# Mutating a minibinder against a bacterial response regulatory domain-containing protein

Target sequence: MPASGVAGRILIVDDEPANIYLLQSMLVETAGEIRGVDDSRQVEHVFAEFEPDIVLLDLHMPDPDGLEVLRRLRSARQSLGFLPVIMLTGDTGKVARNSALILGADDFLTKPLDRDEVVLRVRNLLRTRQMYVDLARANAALEEKRGRKP

Starting 74-residue binder: MRILKEEDGILYIEVELKNGTILEFELNLRPGMTSFLMRAIKNPKASDETVKEIFEIIMEVMEIQKEIKRKRRQ

All structures and binding effects here are predicted from modelled interfaces, not measured.

## L37F/R39V/A46G

Is the target expected to be bound less tightly after L37F/R39V/A46G?

Prediction: Yes, far less tightly, with no reliable pose. In the parent, the starting design, strand residue Leu37 rests against the target's Glu33, Ile34, Arg35 and Phe50, while Arg39 forms a salt bridge with target Glu33. Valine cannot supply that charge. Glycine may also loosen the binder loop where Ala46 hydrogen-bonds through its backbone to the target's Glu29 and Arg115.

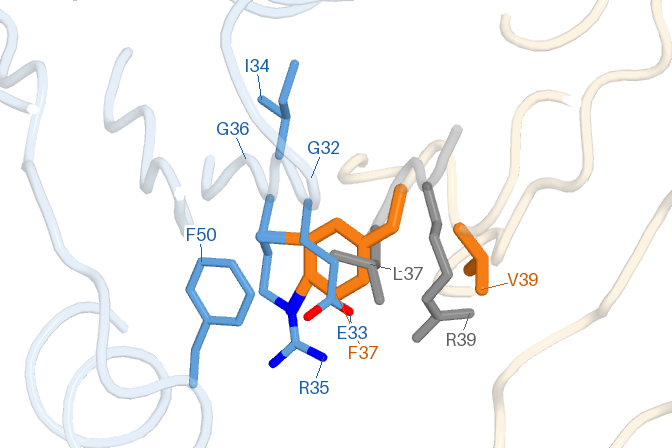
L37F and R39V with target Glu33, Ile34, Arg35 and Phe50, showing old side chains in gray, new ones in orange and target residues in blue. These views use one predicted model apiece and draw its polar contacts as dashes; the description keeps to bonds found in a majority of the models.

## E26M/S47N/M62E

Is E26M/S47N/M62E a predicted improvement over the parent?

Prediction: No, it is a large step backward, without a credible pose. The binder's Glu26 and Ser47 only graze the target, whereas its helix residue Met62 lies against target Tyr21. Placing a charge against that ring may be costly, though the mutations are not tested separately.

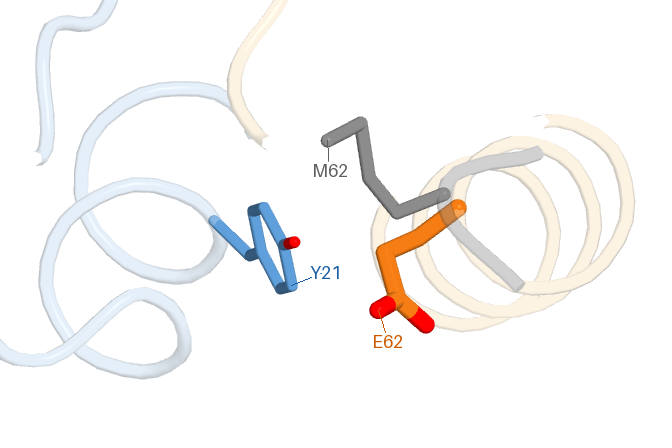
M62E with target Tyr21.

## L37E/M38H/F55I

Does L37E/M38H/F55I make the modelled association less stable?

Prediction: Yes, much less stable, and the pose is uncertain. Glutamate replaces the binder's nonpolar Leu37 near target Phe50 and acidic Glu33. Histidine replaces Met38, which covers target Gln24 and Val28, and the binder helix loses the Phe55 ring against target Tyr21 and Leu22. Poorer hydrophobic packing is a plausible cause.

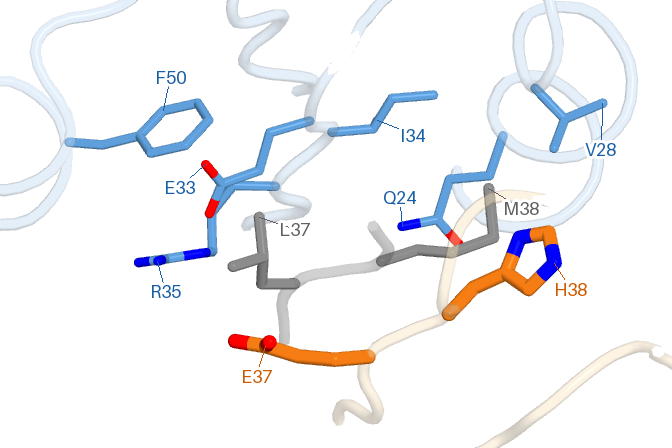
L37E and M38H with target Gln24, Val28, Glu33 and Phe50.

## L37I/R39L/K45L

Is predicted binding increased, decreased or unchanged by L37I/R39L/K45L?

Prediction: Sharply decreased, with no dependable pose. The binder's Lys45 only brushes target Glu29, so the strand mutations are likelier causes. Isoleucine reshapes the side chain beside target Phe50, and leucine at 39 cannot pair with the charge on target Glu33.

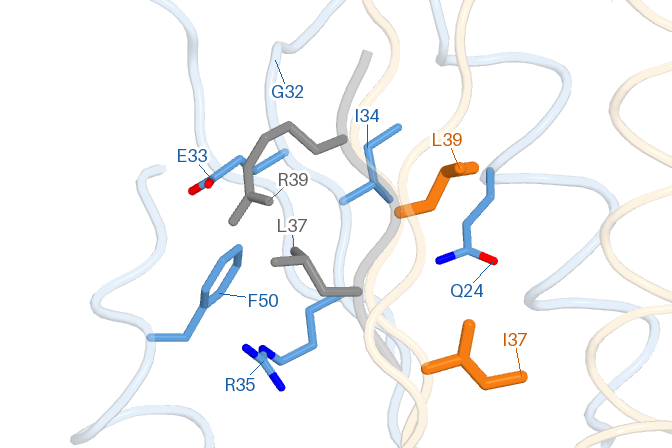
L37I and R39L overlaid on the parent's pose, with target Glu33, Ile34, Arg35 and Phe50.

## F36Y/R39E/M62H

Where does F36Y/R39E/M62H stand relative to the parent in predicted binding?

Prediction: Far behind, and it cannot be placed with confidence. Glutamate at binder position 39 would face target Glu33, turning attraction into repulsion. The other mutations add polarity where the binder's Phe36 and Met62 meet target Tyr21, and may contribute too.

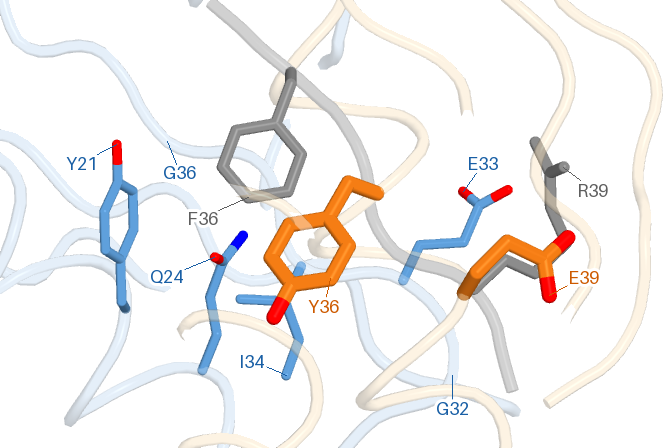
F36Y and R39E overlaid on the parent's pose, with target Tyr21, Gln24 and Glu33.

## F36V/M59K

How is F36V/M59K expected to affect the bound state?

Prediction: It is stabilised, and this candidate becomes the parent. On the binder strand, Val36 gives up phenylalanine's packing against target Tyr21 and Gln24 but keeps the backbone hydrogen bond with target Gly36. Neighbouring Ser35 gains a hydrogen bond to target Arg35. Binder Lys59 still lies against target Tyr21, as lysine's long hydrocarbon stem allows. Neither mutation can be credited alone.

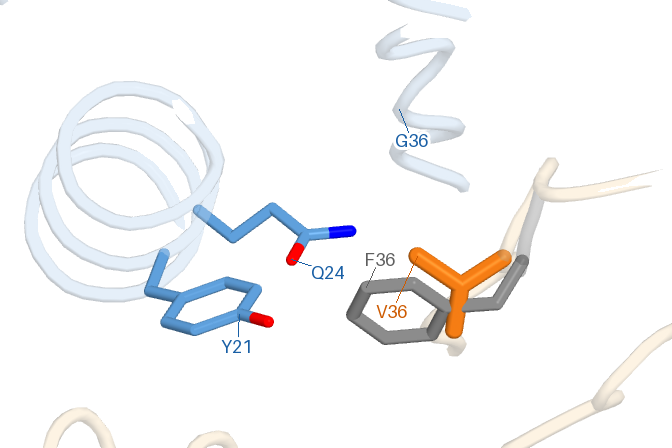
F36V with target Tyr21, Gln24 and Gly36.

## P44I/K45R

Should the target be bound less tightly after P44I/K45R?

Prediction: No, about equally tightly, so the parent stays. In the binder loop, Ile44 keeps proline's contact with target Val28 and adds Glu29, while Arg45, like lysine, hardly reaches that glutamate. Binder Ser47 loses a backbone hydrogen bond to target Arg115, perhaps offsetting the added packing.

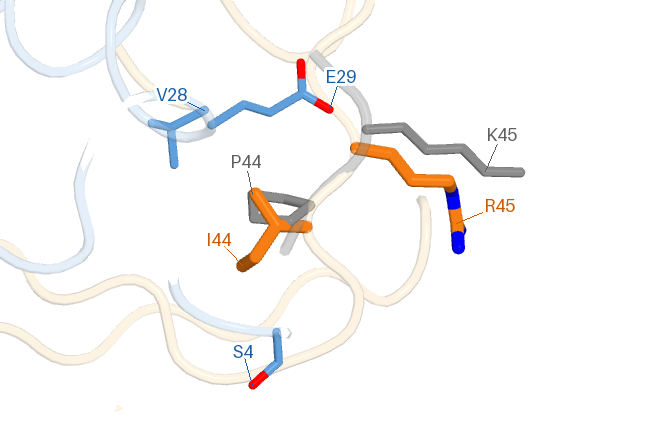
P44I and K45R with target Val28 and Glu29.

## I54F/F55Y/I58P

Does I54F/F55Y/I58P improve on the parent's predicted binding?

Prediction: No, it is a major step backward. All three mutations lie in the binder helix, which proline is likely to distort. Pro58 keeps target Tyr21 but loses Gln24, and Tyr55 shifts from the target's Tyr21 and Leu22 to Ser25 and Arg115. Bulkier Phe54 retains target Val28 and reaches Glu29, but the preceding binder loop loses its backbone hydrogen bonds to target Arg115.

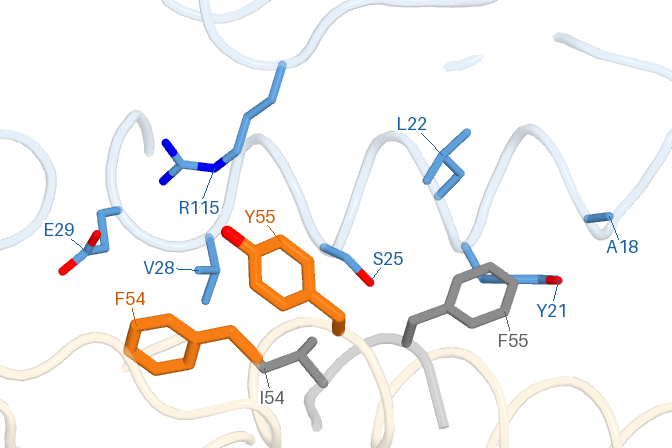
I54F and F55Y with target Tyr21, Leu22, Ser25, Val28 and Arg115.

## A40P/I41K/I58L

Does A40P/I41K/I58L make the computed association less stable?

Prediction: No, it becomes more stable, and this candidate is the new parent. On the binder strand, Pro40 trades a backbone hydrogen bond with target Gly32 for packing against Val28, while position 41 still makes no lasting contact. Leu58, well suited to a helix, keeps target Tyr21 and Gln24. Binder Phe55 also reaches target Ala18, and Val36 gains a backbone hydrogen bond to target Gln24, suggesting a closer overall fit.

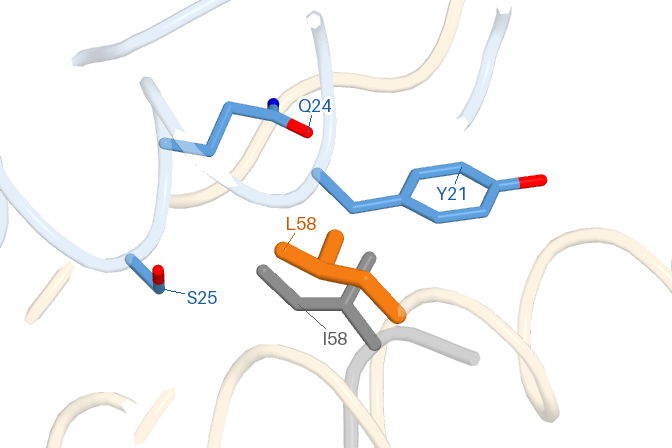
I58L with target Tyr21, Gln24 and Ser25.

## R39W/F55Q/L58E

Does R39W/F55Q/L58E increase, decrease or preserve predicted binding?

Prediction: It decreases greatly, and no convincing pose emerges. Tryptophan cannot form the salt bridge to target Glu33. On the binder helix, polar glutamine and charged glutamate replace hydrophobic side chains around target Tyr21. Both the strand and the helix probably suffer.

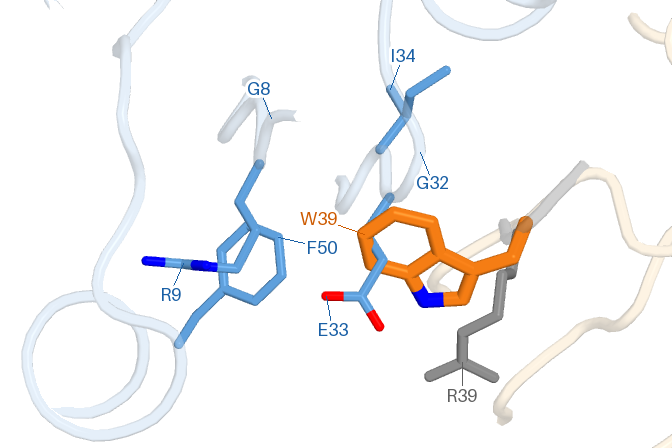
R39W overlaid on the parent's pose, with target Gly32, Glu33, Ile34 and Phe50.

## L37T/M38Q

Where does modelled binding place L37T/M38Q relative to the parent?

Prediction: Behind it. Binder Thr37 hydrogen-bonds to target Arg35 but loses leucine's contacts with Glu33, Ile34 and Phe50. Binder Gln38 hydrogen-bonds to the backbone of target Gln24 but leaves Val28. The binder's Ser35, Val36 and Ala46 also lose hydrogen bonds. The new polar contacts apparently fail to repay these losses.

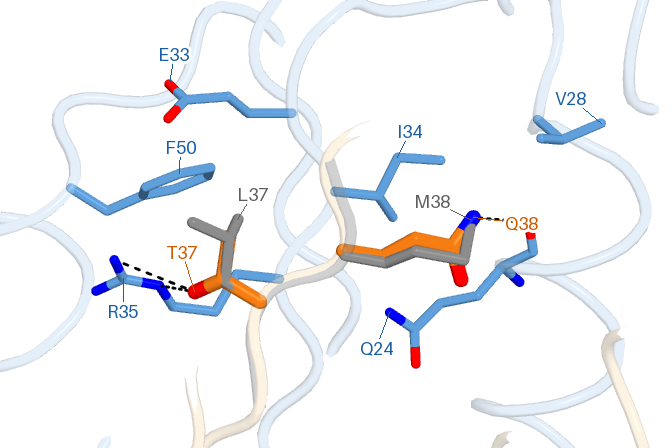
L37T and M38Q with target Gln24, Val28, Arg35 and Phe50.

## P44A/F55Y

What is the predicted impact of P44A/F55Y on the bound state?

Prediction: It is essentially unaltered, and the parent is kept. Binder Ala44 only skims target Val28, while Tyr55 preserves phenylalanine's contacts with the target's Ala18, Tyr21 and Leu22. Tyrosine is tolerated here, which points toward I54F or I58P as the trouble in I54F/F55Y/I58P.

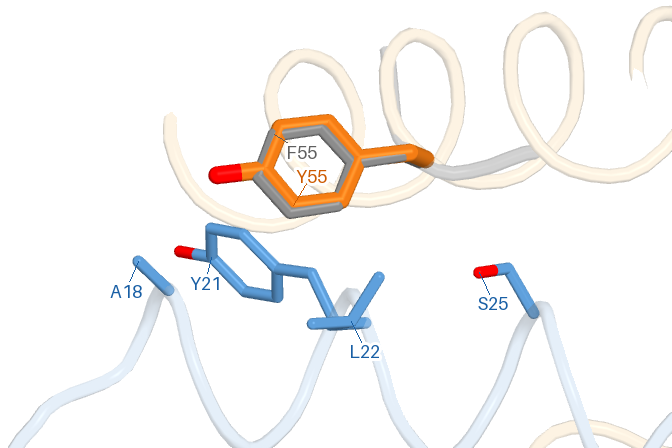
F55Y with target Ala18, Tyr21, Leu22 and Ser25.

## S35H/I54T/K59W

Is the target predicted to be held less tightly after S35H/I54T/K59W?

Prediction: Yes, less tightly. Binder His35 exchanges serine's hydrogen bond to target Arg35 for contact with Val37 and Val46. The smaller, polar Thr54 loses target Val28, as does binder Pro44. Trp59 reaches target Ala18, but binder Phe55 loses that contact. Reduced coverage of target Val28 may contribute to the decline.

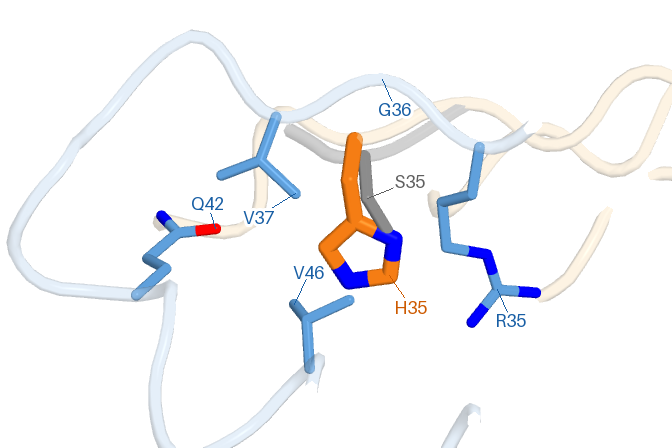
S35H with target Arg35, Val37 and Val46.

## P44S/V51K

Is P44S/V51K expected to be a better binder than the parent?

Prediction: No, it is on par and is not adopted. Binder Ser44 loses target Val28. On the binder helix, Lys51 keeps valine's contacts with target Ser25 and Arg115 but brings a positive charge near that arginine. The binder's Val36 and Ala46 also lose backbone hydrogen bonds. The contacts do not explain why this costs so little.

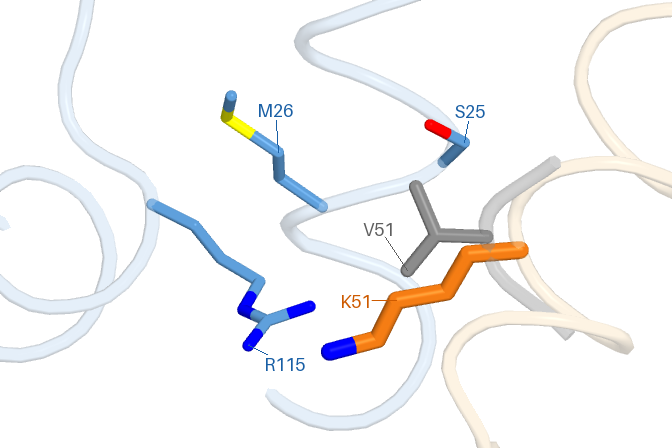
V51K with target Ser25, Met26 and Arg115.

## R39N/P40F

Does R39N/P40F destabilise the modelled association?

Prediction: Yes, it becomes far less stable. Binder Asn39 still touches target Glu33, but the salt bridge is gone. Phe40 contacts target Val28 and Gly32, while binder Met38 loses Val28 and Phe55 loses target Ala18. Every replacement of Arg39 so far accompanies a large decline, suggesting that its charge matters, although it never changes alone.

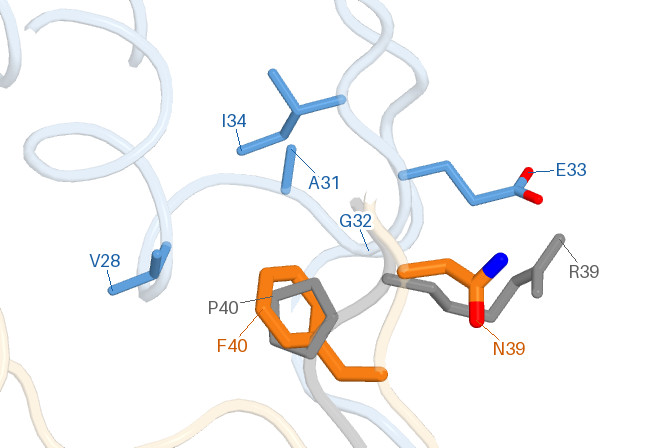
R39N and P40F with target Val28, Gly32 and Glu33.

## V36F/N43L/P44G

Would you classify predicted binding after V36F/N43L/P44G as increased, decreased or unchanged?

Prediction: Roughly unchanged, so the parent remains. Restored binder Phe36 packs against the target's Ile20, Tyr21 and Gln24, and loop residue Leu43 reaches target Val28 and Glu29, which asparagine does not steadily touch. However, binder Gly44 loses target Val28, Ser35 loses target Arg35, and Val36's and Ala46's hydrogen bonds to target Gln24 and Glu29 disappear. Gains and losses seem to cancel.

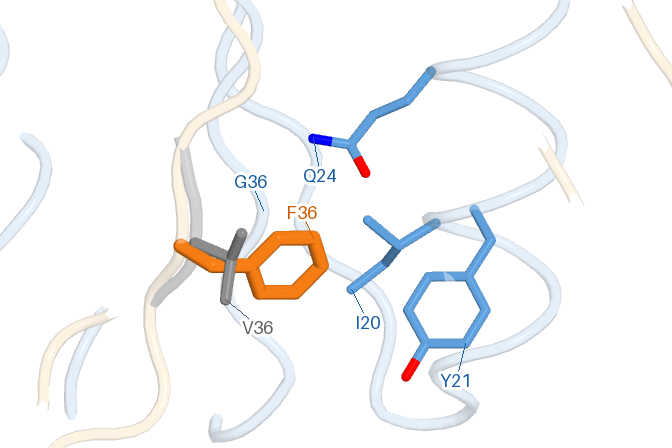
V36F with target Ile20, Tyr21, Gln24 and Gly36.

## E26D/L37I/M38I

How does E26D/L37I/M38I compare with the parent in computed binding?

Prediction: It falls behind. Binder Asp26 sits near the like-charged target Glu33. On the binder strand, Ile37 loses target Ile34, Ile38 loses target Val28, and Val36 loses its backbone pairing with target Gly36. New contacts from binder Asn43 do not compensate. Both isoleucines are hydrophobic, so side-chain shape probably matters as well.

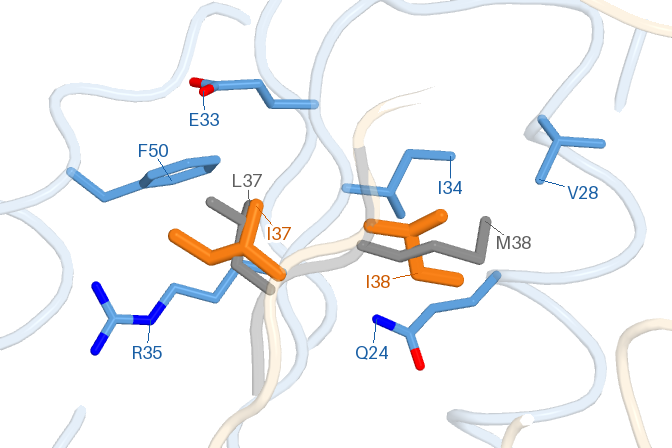
L37I and M38I with target Gln24, Val28, Ile34 and Phe50.

## N43L/A46V/M62V

How would you characterise the modelled effect of N43L/A46V/M62V on the bound state?

Prediction: It is stabilised, and these mutations are kept. Binder loop residues Leu43 and Val46 both pack against target Val28 and Glu29, while helix residue Val62 maintains contact with target Tyr21. The added nonpolar contact seems to outweigh the loss of binder Ala46's backbone hydrogen bonds, Pro44's contact with target Val28 and Asp48's salt bridge to target Arg115. N43L also appears in a neutral candidate, so it cannot take sole credit.

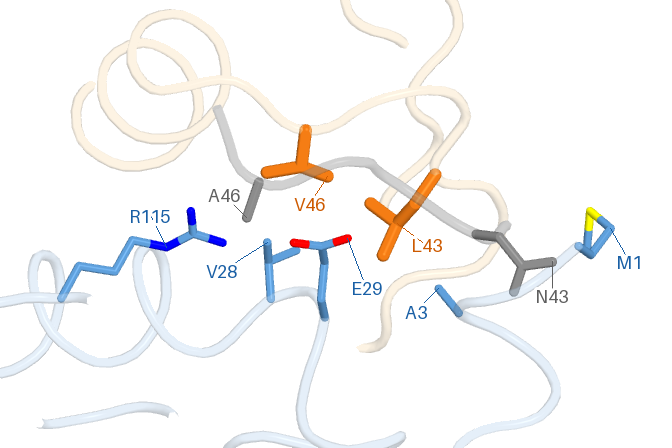
N43L and A46V with target Val28, Glu29 and Arg115.

## The final design and what the target favors

The best design combines F36V/M59K, A40P/I41K/I58L and N43L/A46V/M62V. Its interface is modelled with confidence, and its predicted binding is far better than the starting design's.

Final sequence: MRILKEEDGILYIEVELKNGTILEFELNLRPGMTSVLMRPKKLPKVSDETVKEIFEILKEVVEIQKEIKRKRRQ

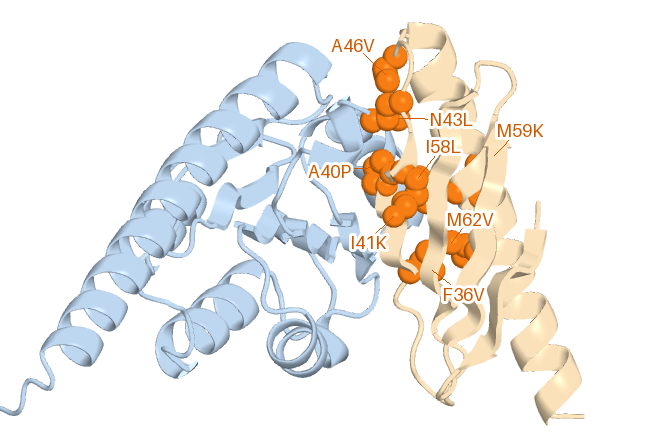
The final complex, with the target in pale blue, the binder in pale orange and side chains that differ from the start as orange spheres.

The predictions favor a binder strand that pairs its backbone with the target's Ile34 and Gly36. It carries Leu37 against target Phe50, Met38 across target Gln24 and Val28, and Arg39 opposite target Glu33. Every candidate that replaces any of these fares worse, though always with accompanying mutations. Binder position 36 accepts valine or phenylalanine.

They also favor nonpolar cover for target Val28, supplied by the binder's Pro40, Leu43, Val46 and Ile54. Around target Tyr21, the binder helix does best with an aromatic ring at 55, leucine at 58 and a nonpolar residue such as valine at 62. Lysine is accommodated at 59, and loop position 44 tolerates varied side chains.

The predictions argue against removing the positive charge at binder position 39, putting polar or differently shaped residues at 37 and 38, placing acidic residues against target Tyr21, and introducing proline within the binding helix.